Q: The target is Gem-associated protein 6: MNEWMKKGPLEWQDYTYKAVSVTASDKEYKGWVLTTDPVSANIVLVNFLEDGSMSVTGIMGHAVQTVEIVNEGDHSVREKLMHLFMSGDCKAYSPEDLEKRKNSLKKWLEKNHIPITEQRDSRKTLCVAGVLTIDPPYGPENCNSSNEIILSRVQDLIQGHLEASQ

The starting nanobody, numbered sequentially along the chain, is: EVQLVESGGGLVQAGGSLRLSCVASGITYPRYRMAWYRQPPGNERDWVATIDGGRLYYADSVKGRFTVSRDNAKNTLYLQMNSLEPEDTATYYCWDYQDFIWGQGTLVTVSS

Modelled complex:
Amino acid sequence: MNEWMKKGPLEWQDYTYKAVSVTASDKEYKGWVLTTDPVSANIVLVNFLEDGSMSVTGIMGHAVQTVEIVNEGDHSVREKLMHLFMSGDCKAYSPEDLEKRKNSLKKWLEKNHIPITEQRDSRKTLCVAGVLTIDPPYGPENCNSSNEIILSRVQDLIQGHLEASQ
Amino acid sequence: EVQLVESGGGLVQAGGSLRLSCVASGITYPRYRMAWYRQPPGNERDWVATIDGGRLYYADSVKGRFTVSRDNAKNTLYLQMNSLEPEDTATYYCWDYQDFIWGQGTLVTVSS
């Protein structure tokens, strides 16, 4: 067993939500630790991409040579990773999948007489009346607004859409 | 290679203001997500603020006093610090979430 595999679950938890540099099979991987599998010691890393999406990389525990913490983390990363982990949002979406999700949500909101626009940015954020934004992957957890009443109502509409689509 | 260079630090009286800059070089596209951290003397590096696309996040200790912003045309991240307190004394670092890179830091000293 390598040094990483010898650590065990309590020590592996100490790396969770931190930025690491992992050397495995003579290659370097940088990312935020989402989780470590307690059976295999496999490391799941998340990277933030230029378009605001995330990618996921799995590193086999038996291939790990070193793990070095390069940033202890912050509240914004912890919340984003916890949210994706708990809601299942950690899987990567292809650009085609994101476009389909966006268009389906746009049609749903328009059917409910809610005016929306698409921001001209790399994320293709949807905007509701200038007071609420909906970021990829366009779920209820991706809504942002300082108006709690509007936030709750739009989240309910999105939840209804997701349920109707299944 | 991506490099981050902070500037704008200095000595300021309590209640004063400073504006920090972080210039990113060697990048192809504006960074979607960047942050300010600070390291008080003899302490670990603490998170201060993050800009994530159109969203802004702040540590509780700086909310209402500090504002993070950026100018994508200049590849520059800013931290406007108002109502400074002696507890804000630290070396301030810029962080790039994409390349996992720290800047070299700029020292801010707030005297009472």

A: Every structure and outcome here is a computed prediction, and none has been confirmed by experiment.

Q: What does Q98R/F100I, in the binder's CDR3, do to the starting template?

A: The modelled interaction gets weaker. Gln98 lies against the target's Glu50, whereas Arg98 forms a salt bridge with target Asp135 but also sits near the like-charged Arg123. Ile100 keeps the phenylalanine's contacts with target Ala19, Lys30, Gly31 and Trp32, adding Val70 and a backbone hydrogen bond to Lys30. The binder shifts, and its Thr50 leaves target Ser76. Charge repulsion may contribute, but this step cannot separate the substitutions.

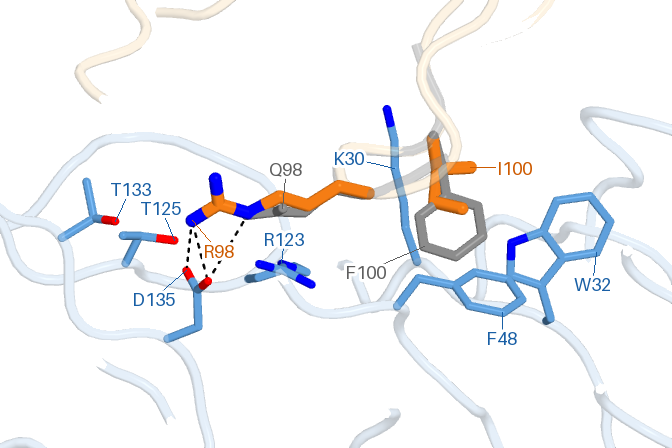
Q98R/F100I, with old side chains in gray, new ones in orange and target residues, including Lys30, Trp32, Arg123 and Asp135, in blue. Here and below, any dashes link polar atoms that lie close in one sampled model; the text goes by what most predictions agree on, which may be fewer bonds.

Q: What about D99Y, in the same loop?

A: This weakens the modelled interaction. Asp99 only grazes the target's Lys30, and tyrosine merely brushes Lys30 and Glu50. The ring finds no surface to settle on, though such faint contacts do not really explain the loss.

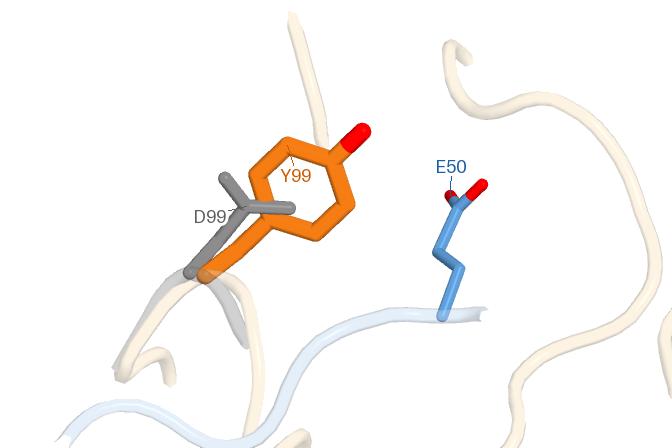
D99Y, shown with target Glu50.

Q: And F100I by itself?

A: The modelled interaction gets stronger, and this becomes the template. Ile100 covers the same stretch of target strands as phenylalanine, at Ala19, Lys30, Gly31 and Trp32, and also reaches Val70. The binder shifts so that its Tyr97 makes a backbone hydrogen bond to target Trp32, while its Tyr37 stops leaning on Asp74 and its Thr50 leaves Ser76. A branched aliphatic side chain seems to fit this patch better than a flat ring. The comparison also points to Q98R as the liability in the earlier pair.

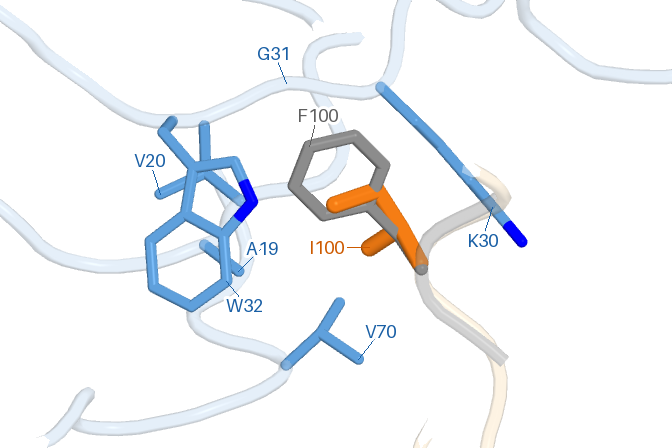
F100I among target Ala19, Lys30, Gly31, Trp32 and Val70.

Q: How does R33M, in CDR1, fare?

A: It leaves the modelled interaction much weaker. Arg33 rests on the target's Phe48 and Lys80, close to the lysine's positive charge. Methionine removes that repulsion, yet the binder adopts a different pose, with Met33 on target Val131. The arginine's packing may help hold this template in place despite its charge.

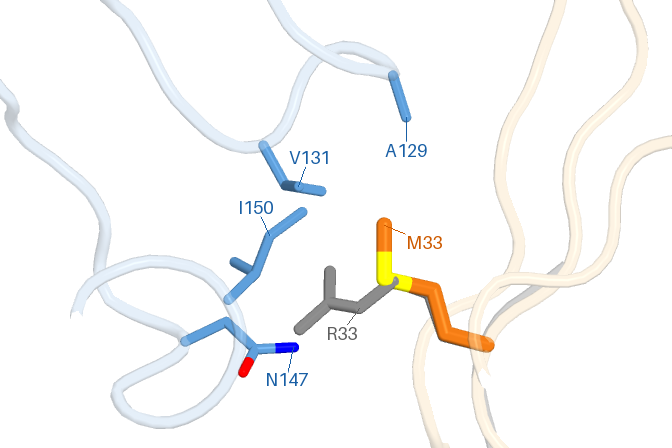
R33M, with target Ala129, Val131, Asn147 and Ile150.

Q: What if it comes with a CDR2 substitution, as R33M/Y57D?

A: Now the modelled interaction is stronger, and both are carried forward. Met33 lies against the target's helix at Ser76, Val77 and Lys80, offering a flexible, uncharged side chain. Asp57 hydrogen-bonds to target Ser76, where tyrosine only rested against it. A salt bridge from binder Arg31 to target Glu50 is lost. Since R33M alone is unfavorable, its effect evidently depends on position 57, perhaps because a smaller residue there lets the binder settle against the helix.

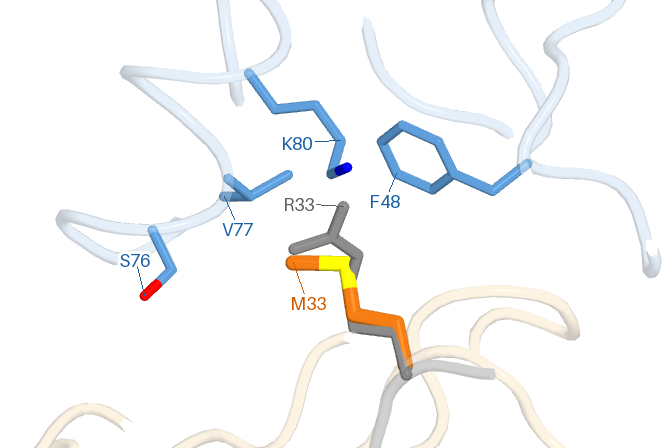
R33M from the R33M/Y57D pair, beside target Phe48, Ser76, Val77 and Lys80.

Q: What happens with Y97R, in CDR3?

A: The modelled interaction gets far weaker. Tyr97 packs against the target's Trp32, Asp74 and Val77, and hydrogen-bonds to Asp74 and, through the backbone, to Trp32. With arginine the binder takes another pose, in which Arg97 hardly reaches target Phe48 and Lys80. A flexible, charged chain apparently cannot replace a ring that combines nonpolar surface with a well-placed hydroxyl.

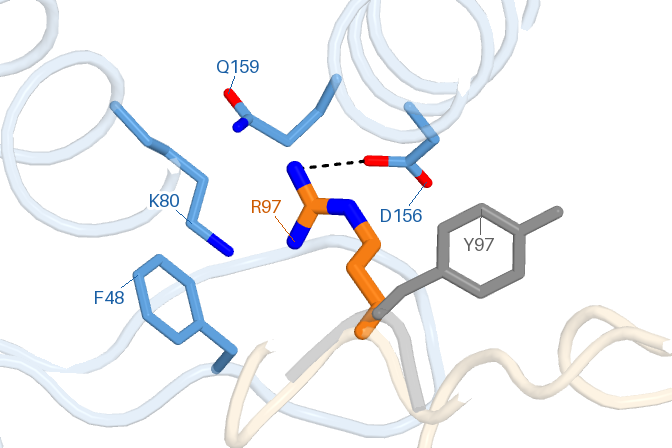
Y97R, with target Phe48, Lys80, Asp156 and Gln159.

Q: What does D99L do?

A: The modelled interaction is essentially unchanged, so the template keeps Asp99. Leucine, like aspartate, just skims the target's Lys30. Neighboring binder Gln98 gains hydrogen bonds to the backbone of target Phe48 and Leu49, without net benefit. In this template, the charge at 99 seems to matter little.

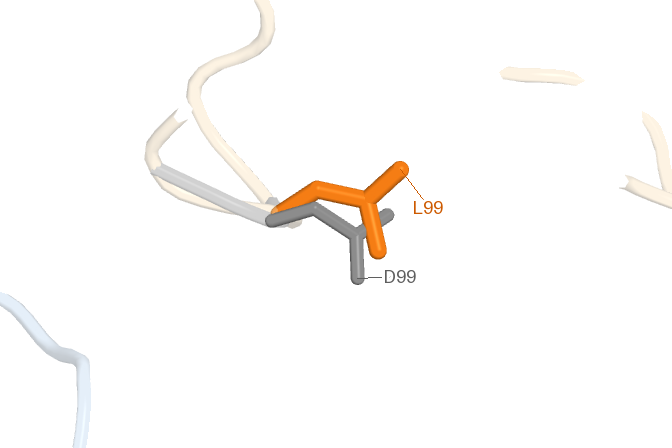
D99L, with no target residue near enough to be drawn.

Q: And Y29M/Q98M/I100V, across CDR1 and CDR3?

A: The modelled interaction weakens sharply, and no reliable pose emerges. In the template, Tyr29 rests on target Glu50, Gln98 on Phe48, and Ile100 on the patch from Ala19 to Val70. The substitutions remove a ring, an amide and part of a closely fitted side chain. Any of these could matter, and there are no trustworthy new contacts to tell which.

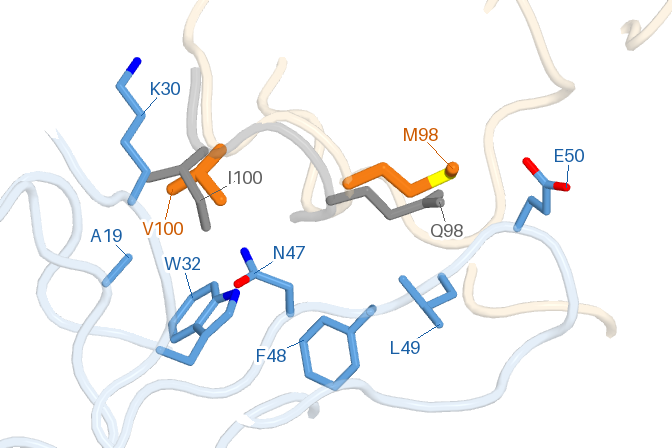
Q98M and I100V from Y29M/Q98M/I100V, laid onto the template's pose near target Lys30, Trp32, Phe48 and Glu50.

Q: What about D57N, in CDR2?

A: The modelled interaction holds about level, and Asp57 stays. Asparagine is similar in size and keeps the hydrogen bond to the target's Ser76. That suggests the negative charge is dispensable here.

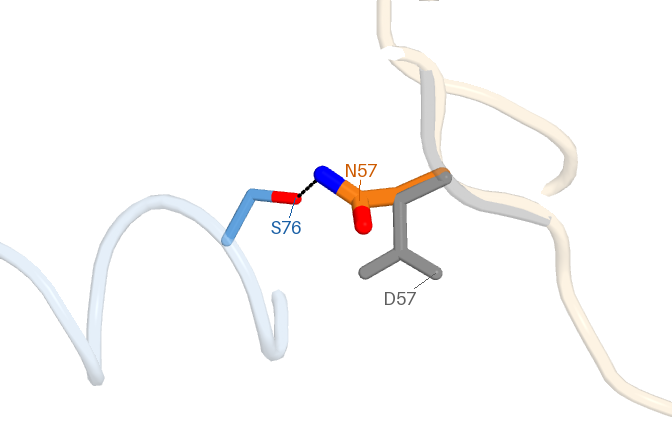
D57N beside target Ser76.

Q: How does Y32H, in CDR1, turn out?

A: There is little change in the modelled interaction, and the template is kept. Tyr32 touches the target's Gly52, while histidine lies against Glu50 and Asp51 and hydrogen-bonds to the Glu50 backbone. This target loop appears to accept either ring, and the added bond brings no clear gain.

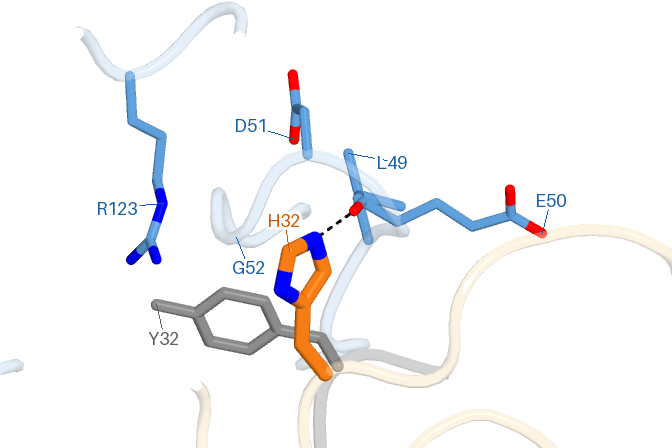
Y32H near target Glu50, Asp51 and Gly52.

Q: What comes of P30R/W95T/D99E, in CDR1 and CDR3?

A: Together they strengthen the modelled interaction, and all three enter the template. Neither proline nor arginine at 30 has a steady target contact. Trp95 lies across target Ala19, Trp32, Val70 and Asn71, and the much smaller threonine trades that for a hydrogen bond to Asn71. Glu99, one carbon longer than aspartate, hydrogen-bonds to target Ser122.

The surroundings rearrange too. Binder Trp47 and Thr50 gain hydrogen bonds to target Asp74, and binder Tyr37 swaps its bond to Asp74 for one to the Gly73 backbone. Tyr37 also stops packing against Asn71, and binder Tyr32 leaves Gly52. Removing the bulky tryptophan may make room for this polar network, but no single substitution can be credited from this step.

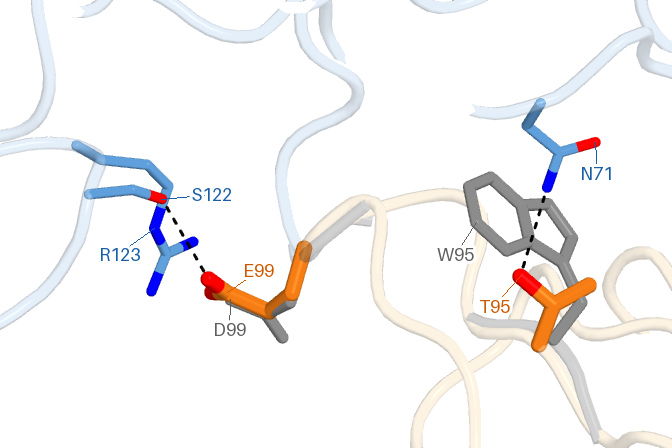
W95T and D99E from P30R/W95T/D99E, with target Asn71, Ser122 and Arg123.

Q: What does D57T do?

A: The modelled interaction stays much the same, so Asp57 remains. In this template it hydrogen-bonds to the target's His75, whereas threonine makes no lasting contact. That bond therefore seems to add little. Aspartate, asparagine and threonine all serve, hinting that the earlier benefit comes more from replacing the bulky tyrosine.

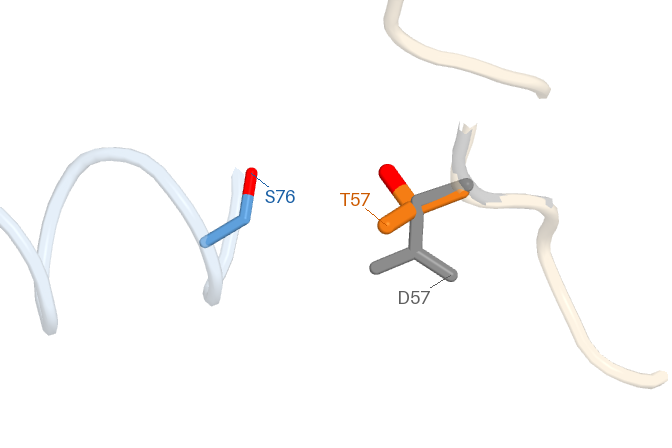
D57T, shown with target Ser76.

Q: And T95S, in CDR3?

A: With serine, the modelled interaction gets weaker. Both residues hydrogen-bond to the target's Asn71, so the contacts do not account for the difference. Threonine's methyl group may orient the hydroxyl or support the loop.

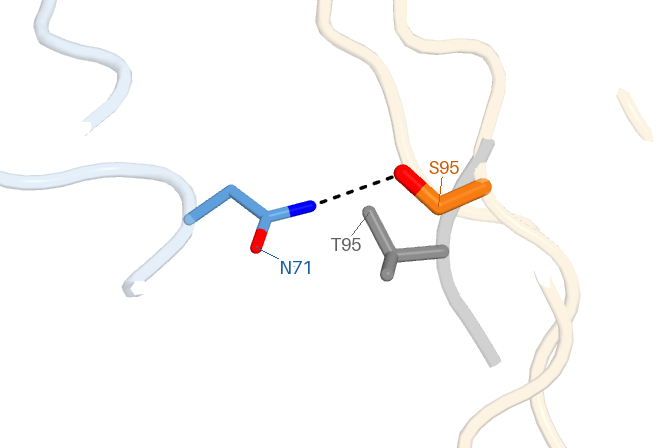
T95S beside target Asn71.

Q: What about Y29W/Y32M/I100P?

A: The result is a much weaker modelled interaction, with no dependable pose. In the template, both tyrosines rest on target Glu50, and Tyr29 hydrogen-bonds to Arg123. Ile100 covers its strand patch and makes a backbone hydrogen bond to target Lys30. Proline lacks a backbone NH and constrains the chain, making it a plausible culprit, but the CDR1 substitutions could also be responsible.

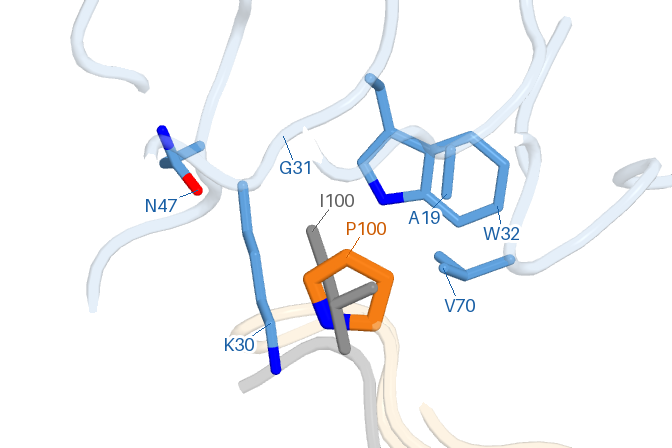
I100P from Y29W/Y32M/I100P, with target Ala19, Lys30, Gly31, Trp32 and Val70.

Q: How does E99Q fare?

A: The modelled interaction becomes far weaker. Glu99 hydrogen-bonds to the target's Ser122, while glutamine has no stable partner. The binder shifts, its Tyr37 loses a hydrogen bond to target Asn71, and its Ile100 comes off Trp32 and Val70. The two side chains are nearly the same size, so the carboxylate probably helps secure this pose. The earlier tolerance of leucine belongs to a template in which position 99 is hardly engaged.

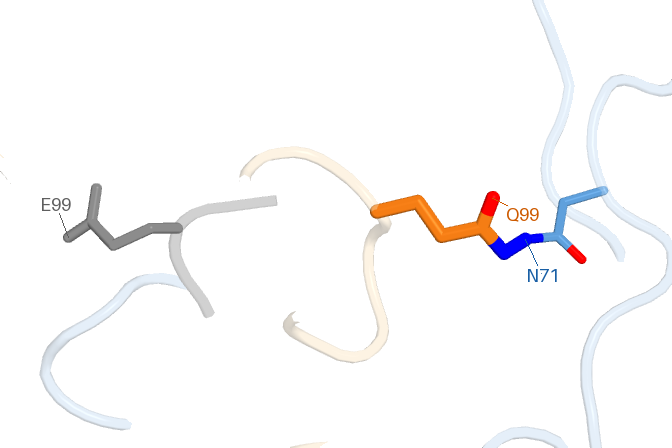
E99Q, shown with target Asn71.

Q: What happens with Y32F/Y97L?

A: This pair greatly weakens the modelled interaction. Phe32 loses the tyrosine's contact with target Glu50. Leu97 keeps the packing and backbone hydrogen bond with target Trp32, but gives up Asp74 and Val77. As the pose shifts, the bonds from binder Thr95 to Asn71 and from binder Glu99 to Ser122 also go. Leucine's shorter reach and missing hydroxyl are a likely cause, although Y32F may share the responsibility.

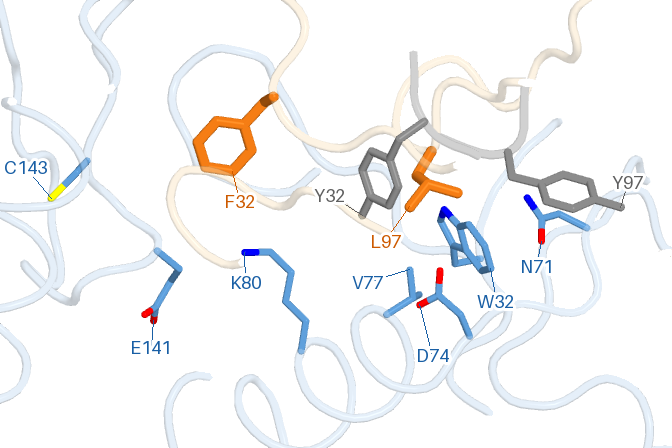
Y32F/Y97L, with target residues including Trp32, Asn71, Asp74 and Val77.

Q: And Y97W alone?

A: The modelled interaction gets much weaker. Tryptophan retains the contacts with target Trp32 and Val77 and spreads onto Phe48, Ser76 and Lys80. Binder Arg30 also reaches target Asn144, and binder Gln98 hydrogen-bonds to Glu50. However, the tyrosine's packing and hydrogen bond with target Asp74 are gone. The larger ring touches more surface, but that apparently cannot make up for losing Asp74.

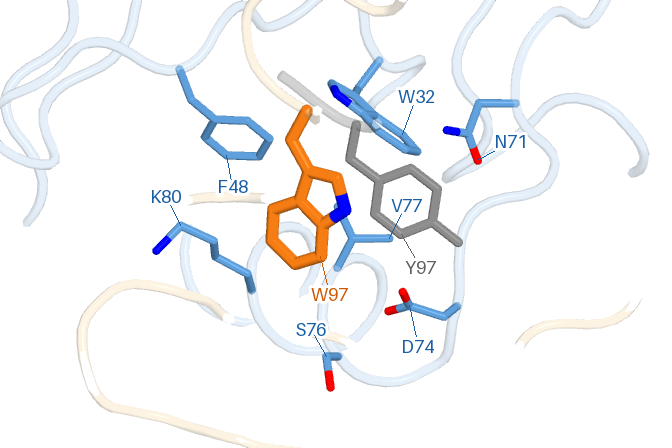
Y97W among target Trp32, Phe48, Asp74, Ser76, Val77 and Lys80.

Q: What about T50N/Y97V/Q98L, in CDR2 and CDR3?

A: The modelled interaction is far weaker, and the binder finds no convincing pose. In the template, Thr50 and Tyr97 both hydrogen-bond to target Asp74, and Gln98 rests on Phe48. Valine has neither the tyrosine's reach nor its hydroxyl, which fits the other losses at 97, though its share cannot be isolated here.

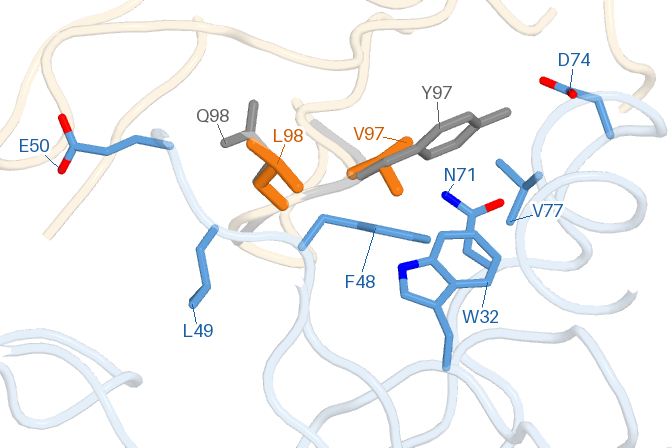
Y97V and Q98L from T50N/Y97V/Q98L, laid onto the template's pose near target Trp32, Phe48, Asp74 and Val77.

Q: Which design comes out best overall?

A: The template carrying P30R/R33M/Y57D/W95T/D99E/F100I does. Its modelled interaction is far stronger than the starting nanobody's, and its interface is predicted with confidence.

Its sequence is: EVQLVESGGGLVQAGGSLRLSCVASGITYRRYMMAWYRQPPGNERDWVATIDGGRLDYADSVKGRFTVSRDNAKNTLYLQMNSLEPEDTATYYCTDYQEIIWGQGTLVTVSS

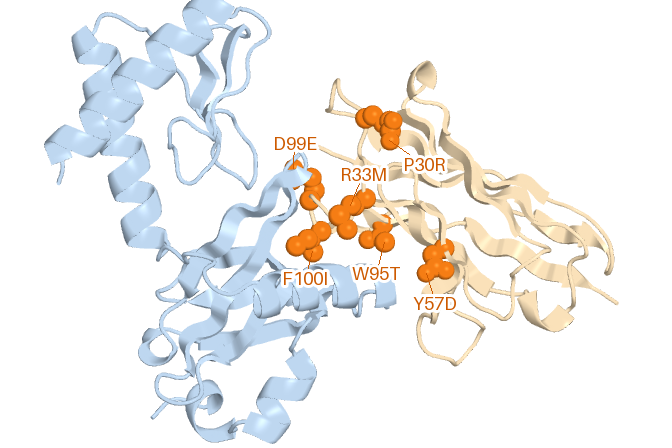
The final complex, with the target in pale blue, the binder in pale orange and side chains that differ from the start as orange spheres.

Q: What does this target want from a binder?

A: The predictions favor nonpolar contact around the target's Trp32, paired with hydrogen bonds around its Asn71 and Asp74. Binder Tyr97 links Trp32 to Asp74, and every variant replacing it is predicted to bind much more weakly. Isoleucine is preferred at 100, against target Ala19, Lys30, Gly31, Trp32 and Val70. In the final pose, position 95 favors threonine over serine for bonding to Asn71, and 99 favors glutamate over glutamine for reaching Ser122. Binder Tyr37, Trp47, Thr50 and Trp102 complete the polar network, though none is varied alone.

Along the target's helix, the predictions favor Met33 together with a small polar residue at 57, while binder Asp52 pairs with target Lys80. At the edge near target Glu50, the binder has Tyr29 and Tyr32, with histidine tolerated at 32 in an earlier template.

They disfavor arginine at 98, tyrosine at 99, and Met33 while Tyr57 remains. Extra contacts are a poor guide when they displace the bond from Tyr97 to target Asp74, and a substitution's effect in one template may not carry over to another.